Side-chain changes in a nanobody against a DUF433 domain

The binder covered a surface of short helices and loops, where exposed hydrophobic side chains lay among charged ones. The target was a DUF433 domain-containing protein from the Bacteroidota/Chlorobiota group, and the binder was a nanobody (VHH). All structures and binding effects came from computation rather than measurement.

Target sequence: MNTVNERITINPEQCGGQPCIRGMRIRVIDILDLLSSGLSVKEILTELPDLEKEDIKSAIKFARNRTNNN

Starting nanobody: QVQLQESGGGLVQPGGSLRLSCAASGSTISKYYMGWYRQAPGKQREQVATISIRGLTLYADSVKGRFTISRDNAKNTVYLQMNSLKPEDTAVYYCNAYDGKSTSPEDDSWGQGTQVTVSS

Predicted complex (target, then binder):
């Protein structure tokens, strides 16, 4: 079974331990902020060309799982 | 391999401004995601601002509207304009270069740091 966490990394020595994309210096919250500011997935991938569509999906799924923490 | 050297830190009163510079050598920054991080005593290092290869800027919530990252690829230099400084901004500020592809945290290039102190 493939999990969203394969693309999300947490490293205490990096970004205060915030979730990041695949050890990159791009945080999950950065992706969410870009989406909420109105950028499409295509626009995000154009501006951050080292990202893949699956990275954006993984960031969203990670955030969804955080809202279900009961 | 790129080497980074920060400058422009110092002591400033609350509400003041500073401009940090990060001069790169050994390689051009044009292919790197560049960033500023900071670490206050007893705290973990936090990402302050980054600028992508294409110029997209990203900021920590605590500095949005006050700090501006920019890059000048012709001068091989990255800047952080810091306005409306607060005591909470006191930290050592580090420049960072990331190639956008590596998944290993050891592959980043880091400067030695420059101290920023905001105190009345």
């Amino acid at each position: 079974m493939n999990t969203v966490n394969e693309r999300i990394t947490i490293n205490p020595e990096q970004c205060g331990g915030q979730p990041c994309i695949r050890g990159m210096r791009i945080r999950v919250i950065d992706i969410l902020d870009l989406l909420s500011s109105g950028l499409s997935v295509k626009e995000i991938l154009t501006e951050l060309p080292d990202l893949e569509k699956e990275d954006i999906k993984s960031a969203i799924k990670f955030a969804r799982n955080r809202t279900n923490n009961n | 391999q790129v080497q980074l050297q920060e400058s422009g830190g110092g002591l400033v009163q609350p509400g003041g401004s500073l401009r940090l510079s990060c001069a790169a050598s050994g390689s051009t920054i044009s292919k790197y995601y560049m960033g500023w991080y900071r670490q206050a005593p007893g705290k973990q290092r936090e990402q302050v601002a980054t600028i992508s290869i294409r110029g997209l800027t990203l900021y920590a919530d605590s500095v949005k509207g006050r700090f501006t990252i920019s890059r000048d690829n012709a001068k091989n230099t990255v800047y952080l304009q810091m306005n409306s400084l607060k005591p909470e901004d006191t930290a050592v500020y580090y420049c960072n270069a990331y190639d956008g592809k590596s998944t290993s945290p050891e592959d980043d290039s880091w400067g030695q740091g420059t101290q920023v102190t905001v105190s009345s």

Numbering ran sequentially along each chain, without an antibody scheme. At the start, the binder's CDR2 rested on target Asp30, Leu34 and Thr46 through Leu48, while CDR3 reached target Met24, Arg25 and Asp50. Every change was made in the binder, and each mutant was compared with the parent sequence, meaning the best design up to that point.

Evaluated S52A in CDR2. This mutant was predicted to bind more strongly than the parent sequence. Ser52 had only grazed target Glu47 and Leu48, and alanine did the same, so the contacts did not explain the gain. Shedding a hydroxyl beside a leucine may have helped. Ala52 was carried forward.

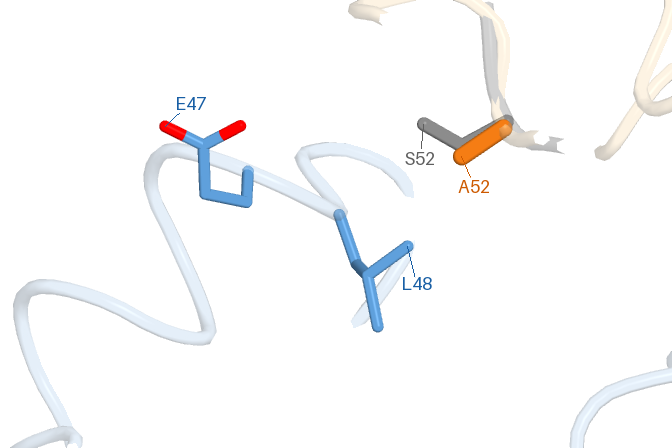
S52A beside target Glu47 and Leu48, with the old side chain gray, the new one orange and target residues blue. In every panel, a dashed line is a polar contact in that particular model; the discussion ignores those that don't recur across predictions.

The predicted consequence of Y98R in CDR3 was weakened binding. Tyr98 had packed against target Met24 and Arg25, whereas the arginine mutant could not be placed reliably. Replacing a ring with a positive charge next to Arg25 was probably unfavorable. Tyr98 stayed.

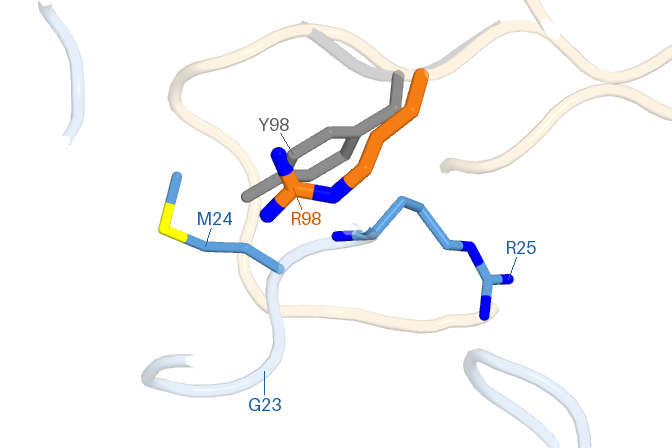
Y98R with target Gly23, Met24 and Arg25.

The binder was changed by G100L in CDR3, and modelled binding was impaired. Gly100 had made glancing contact with target Met24 and Asp50; with leucine, the binding position became uncertain. The loop may have needed glycine's small size or backbone freedom, and Gly100 was retained.

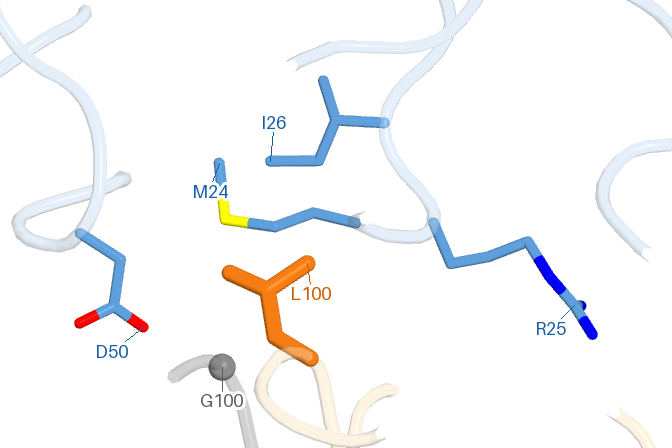
G100L with target Met24, Arg25, Ile26 and Asp50.

Following L58M in CDR2 and P105L in CDR3, the complex was predicted to be about equally stable. Met58 kept the leucine's contact with target Asp30 but lost target Leu34. Leu105 lay against target Gln14, as proline had, and also reached target Arg25, which gained a hydrogen bond from binder Ser102. Gains and losses may have cancelled. Neither change was kept.

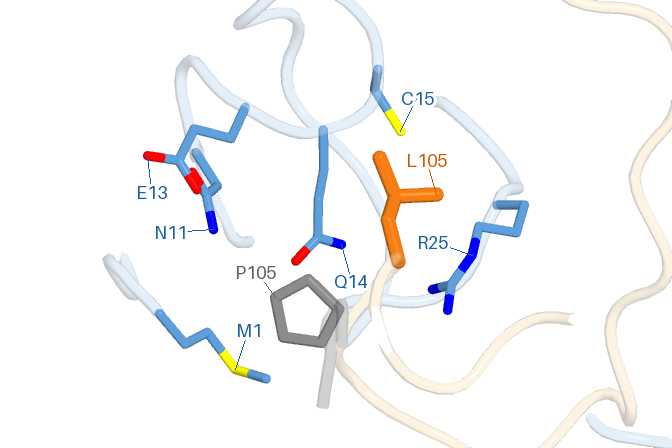
P105L with nearby target residues, including Gln14 and Arg25.

The binder with Y98F was a stronger predicted hit than the parent sequence. The ring still packed on target Arg25, though no longer on Met24. Nearby, binder Ser102 hydrogen-bonded to Arg25 and binder Thr103 met target Gly23. Binder Lys101 traded its salt bridge to target Asp50 for packing, and binder Gln47 lost a hydrogen bond to the Arg25 backbone. Removing the hydroxyl perhaps let CDR3 settle differently. Phe98 was adopted.

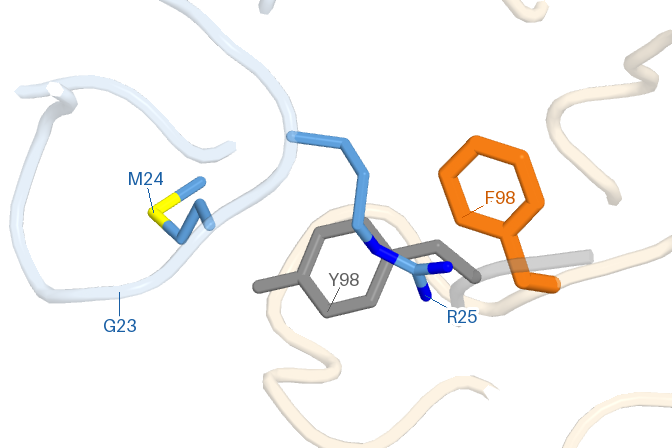
Y98F with target Gly23, Met24 and Arg25.

Evaluated L56F in CDR2. This mutant was predicted to bind more weakly than the parent sequence. Phenylalanine touched the same target residues as leucine, Leu34, Glu47 and Leu48, but binder Tyr33 shifted its packing from target Leu48 to Asp50. The larger ring may have fitted the patch less well. Leu56 stayed.

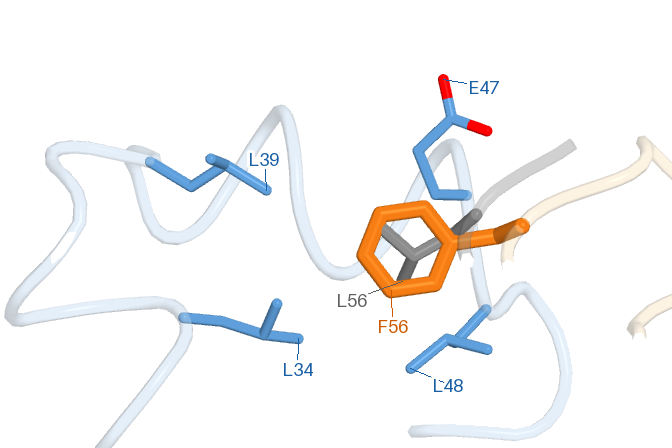
L56F among target Leu34, Leu39, Glu47 and Leu48.

The computed consequence of K101P and S104H, both in CDR3, was strengthened binding. Lys101 had packed only on target Asp50. Pro101 added target Met24, Arg25 and Ile26, along with a backbone-to-backbone hydrogen bond to Arg25. His104 brushed target Gln14 and Arg25, where serine had held no lasting contact. Binder Thr103 took over hydrogen bonding to Arg25 from Ser102, while binder Tyr33 lost its hold on target Leu48 and Asp50. Proline plausibly stiffened the loop in a useful shape, but the two effects were not separated. Both changes were carried forward.

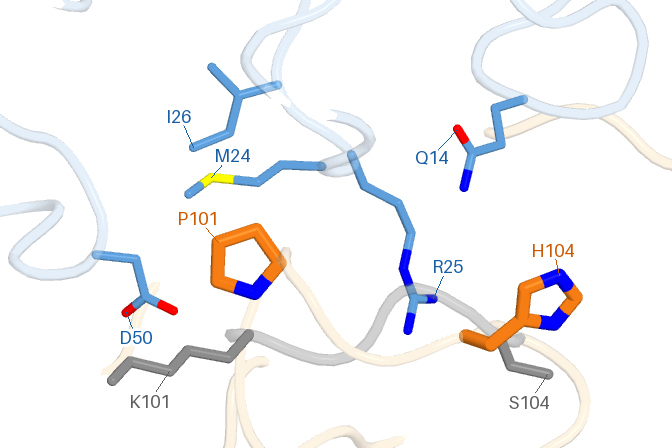
K101P and S104H with target Gln14, Met24, Arg25, Ile26 and Asp50, the old binder laid onto the new pose.

The binder was changed by F98Y and P101G, and predicted binding was severely impaired. Tyr98 still packed on target Arg25, but Gly101 replaced proline's broad contact with just a backbone hydrogen bond to target Asp50. Binder Thr103 lost its bonds to Arg25, and binder Tyr33 regained target Leu48 and Asp50. Lost packing and a looser loop were plausible causes, though the restored hydroxyl may have contributed. Both changes were dropped.

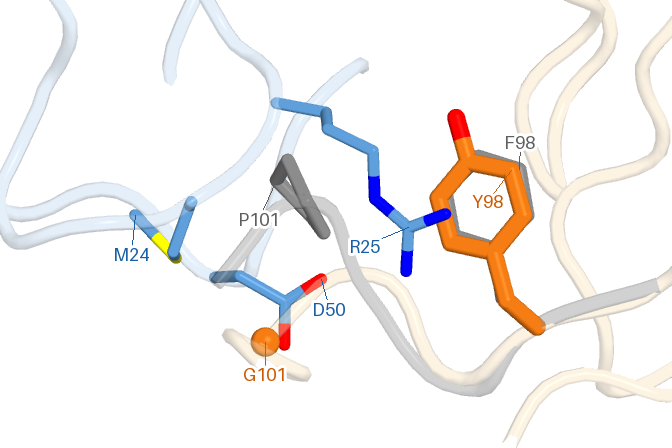
P101G and F98Y with target Met24, Arg25 and Asp50, the old binder laid onto the new pose.

Following P101G and H104S, the modelled complex was far less stable. Gly101 merely skimmed target Asp50, and Ser104 made no persistent contact. Binder Thr103 again let go of target Arg25, and binder Asp61 lost a salt bridge to target Arg27, although binder Tyr33 recovered its bond to Asp50. Glycine was common to this mutant and the previous one, which pointed to the importance of Pro101 without isolating it. The parent sequence stood.

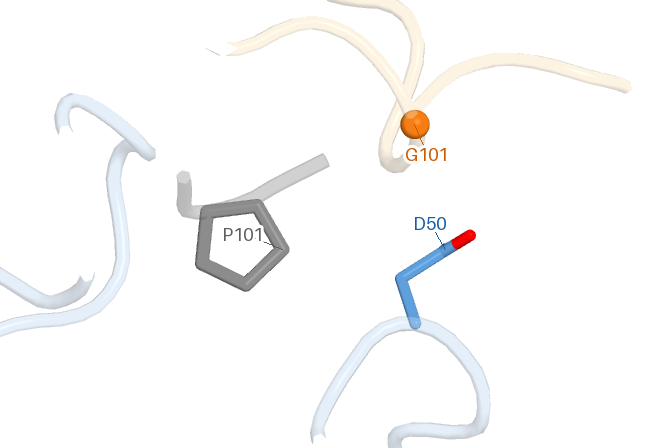
P101G near target Asp50, the old binder laid onto the new pose.

The binder with D99E in CDR3 was a predicted hit comparable to the parent sequence. Neither acid engaged the target steadily, so the extra methylene apparently mattered little. Asp99 stayed.

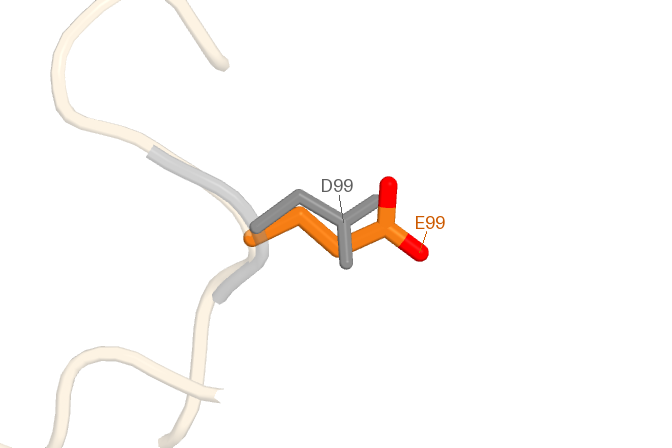
D99E, with no target residue close enough to draw.

Evaluated F98P. This mutant was predicted to bind far more weakly than the parent sequence. Phe98 had lain against target Arg25, and the proline mutant found no dependable placement. Proline removed the aromatic face and may also have distorted the base of CDR3. Phe98 was retained.

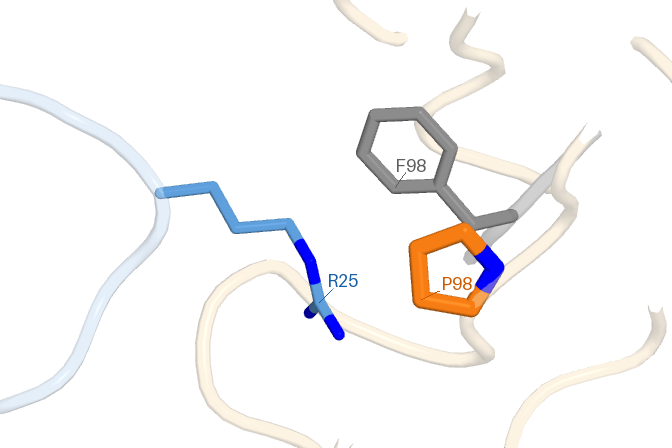
F98P beside target Arg25.

The expected consequence of T28S in CDR1 together with D99E was roughly preserved binding. Neither position held a steady target contact before or after. A hydrogen bond from framework Tyr37 to target Arg25 disappeared at no evident cost. Neither change was adopted.

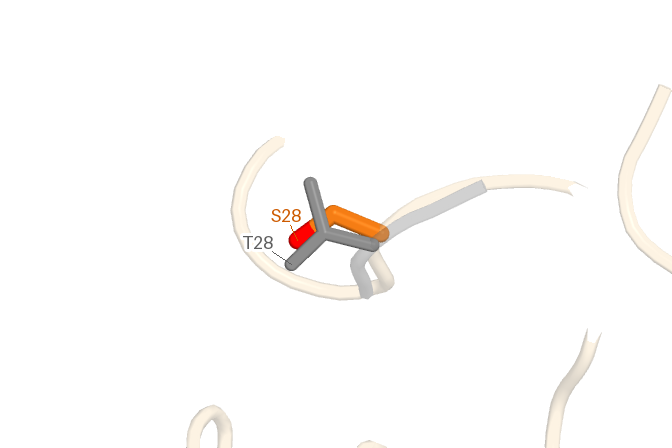
T28S, with no target residue near enough to show.

The binder was changed by T28S alone, with essentially no net effect on predicted binding. Threonine and serine both stayed clear of the target, consistent with a position outside the interface. Thr28 remained.

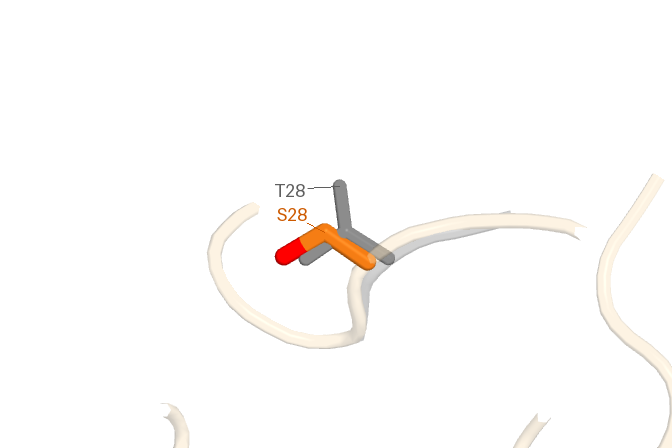
T28S, shown without target residues because none lay close by.

Following L56K, the complex was predicted to be much less stable. Lysine still touched target Leu34 and Glu47 and reached Leu39, but lost Leu48 and formed no salt bridge with Glu47. A charge among these leucines was probably costly to strip of water. Leu56 was kept.

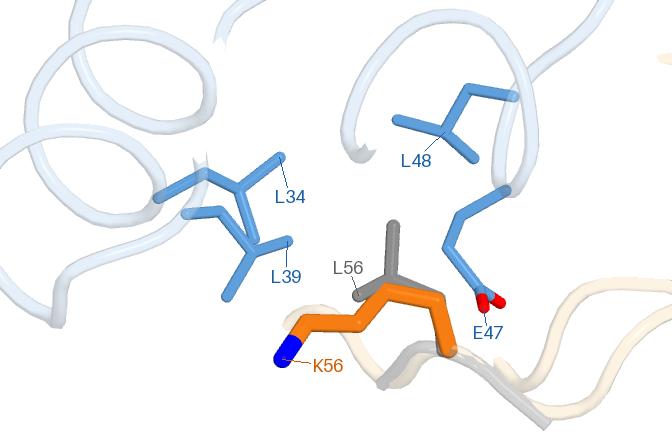
L56K among target Leu34, Leu39, Glu47 and Leu48.

The binder with L58V and Y59H, both in CDR2, was a far weaker predicted hit than the parent sequence. The shorter Val58 kept target Asp30 but lost Leu34, while His59 preserved tyrosine's backbone hydrogen bond to target Arg27. The Met58 mutant had also lost Leu34 without an overall penalty, so that contact alone was an uncertain explanation. Valine's branching or the loss of tyrosine could have mattered. Both changes were discarded.

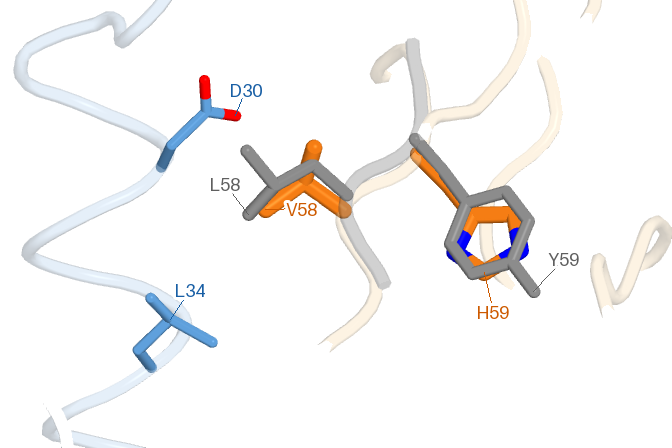
L58V and Y59H with target Asp30 and Leu34.

Evaluated F98D with D108N, both in CDR3. This mutant was predicted to bind much more weakly than the parent sequence and had no well-defined binding position. The changes removed both the ring against target Arg25 and the Asp108 salt bridge to it. The new acid at 98 apparently did not compensate, though neither change could be blamed alone. Neither was kept.

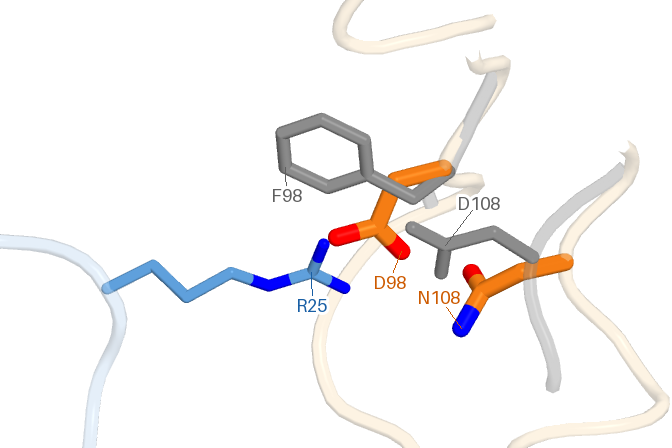
F98D and D108N beside target Arg25, the mutant laid onto the earlier design's pose.

The predicted consequence of Y33K in CDR1 was greatly weakened binding. Tyr33 had only lightly touched target Glu47, Leu48, Pro49 and Asp50, yet the lysine mutant could not be positioned with confidence, despite the nearby acids. Such slight contacts did not explain the loss; the ring may have supported the neighboring loops. Tyr33 stayed.

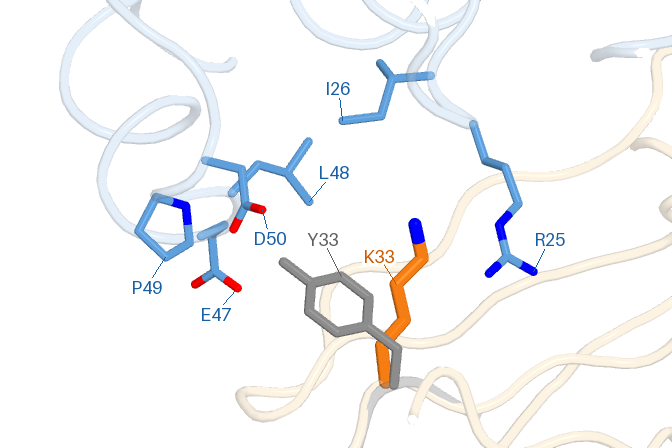
Y33K with target Arg25, Ile26 and Glu47 through Asp50, the mutant laid onto the earlier design's pose.

The best design overall carried S52A, Y98F, K101P and S104H. It was predicted to bind far better than the starting nanobody, with moderate confidence in the modelled interface.

Final sequence: QVQLQESGGGLVQPGGSLRLSCAASGSTISKYYMGWYRQAPGKQREQVATIAIRGLTLYADSVKGRFTISRDNAKNTVYLQMNSLKPEDTAVYYCNAFDGPSTHPEDDSWGQGTQVTVSS

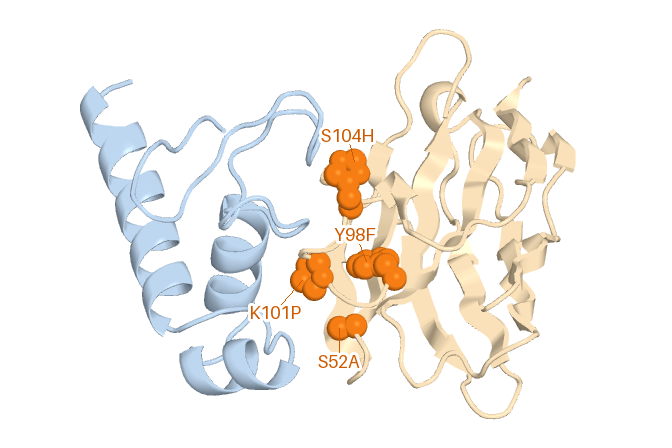
The final complex, with the target pale blue, the binder pale orange and side chains that differ from the start as orange spheres.

The predictions favored a binder that surrounded target Arg25, with an aromatic ring at 98, preferably phenylalanine, hydrogen bonds from Thr103 and a salt bridge from Asp108. They favored Pro101, introduced alongside His104, lying across target Met24 through Ile26 and Asp50. On the helical patch around target Leu34 and Leu48, they favored leucine at binder 56, with Leu58 alongside and alanine at 52. Framework Asp61 and Lys64 paired with target Arg27 and Asp33, respectively, but were not varied.

The models argued against charge or proline at binder 98, lysine at 33 or 56, and added bulk at 56 or 100. Glycine at 101 and the Val58/His59 pair also fared poorly in the combinations tried. Conservative changes at 28 and 99, away from the target, made little predicted difference.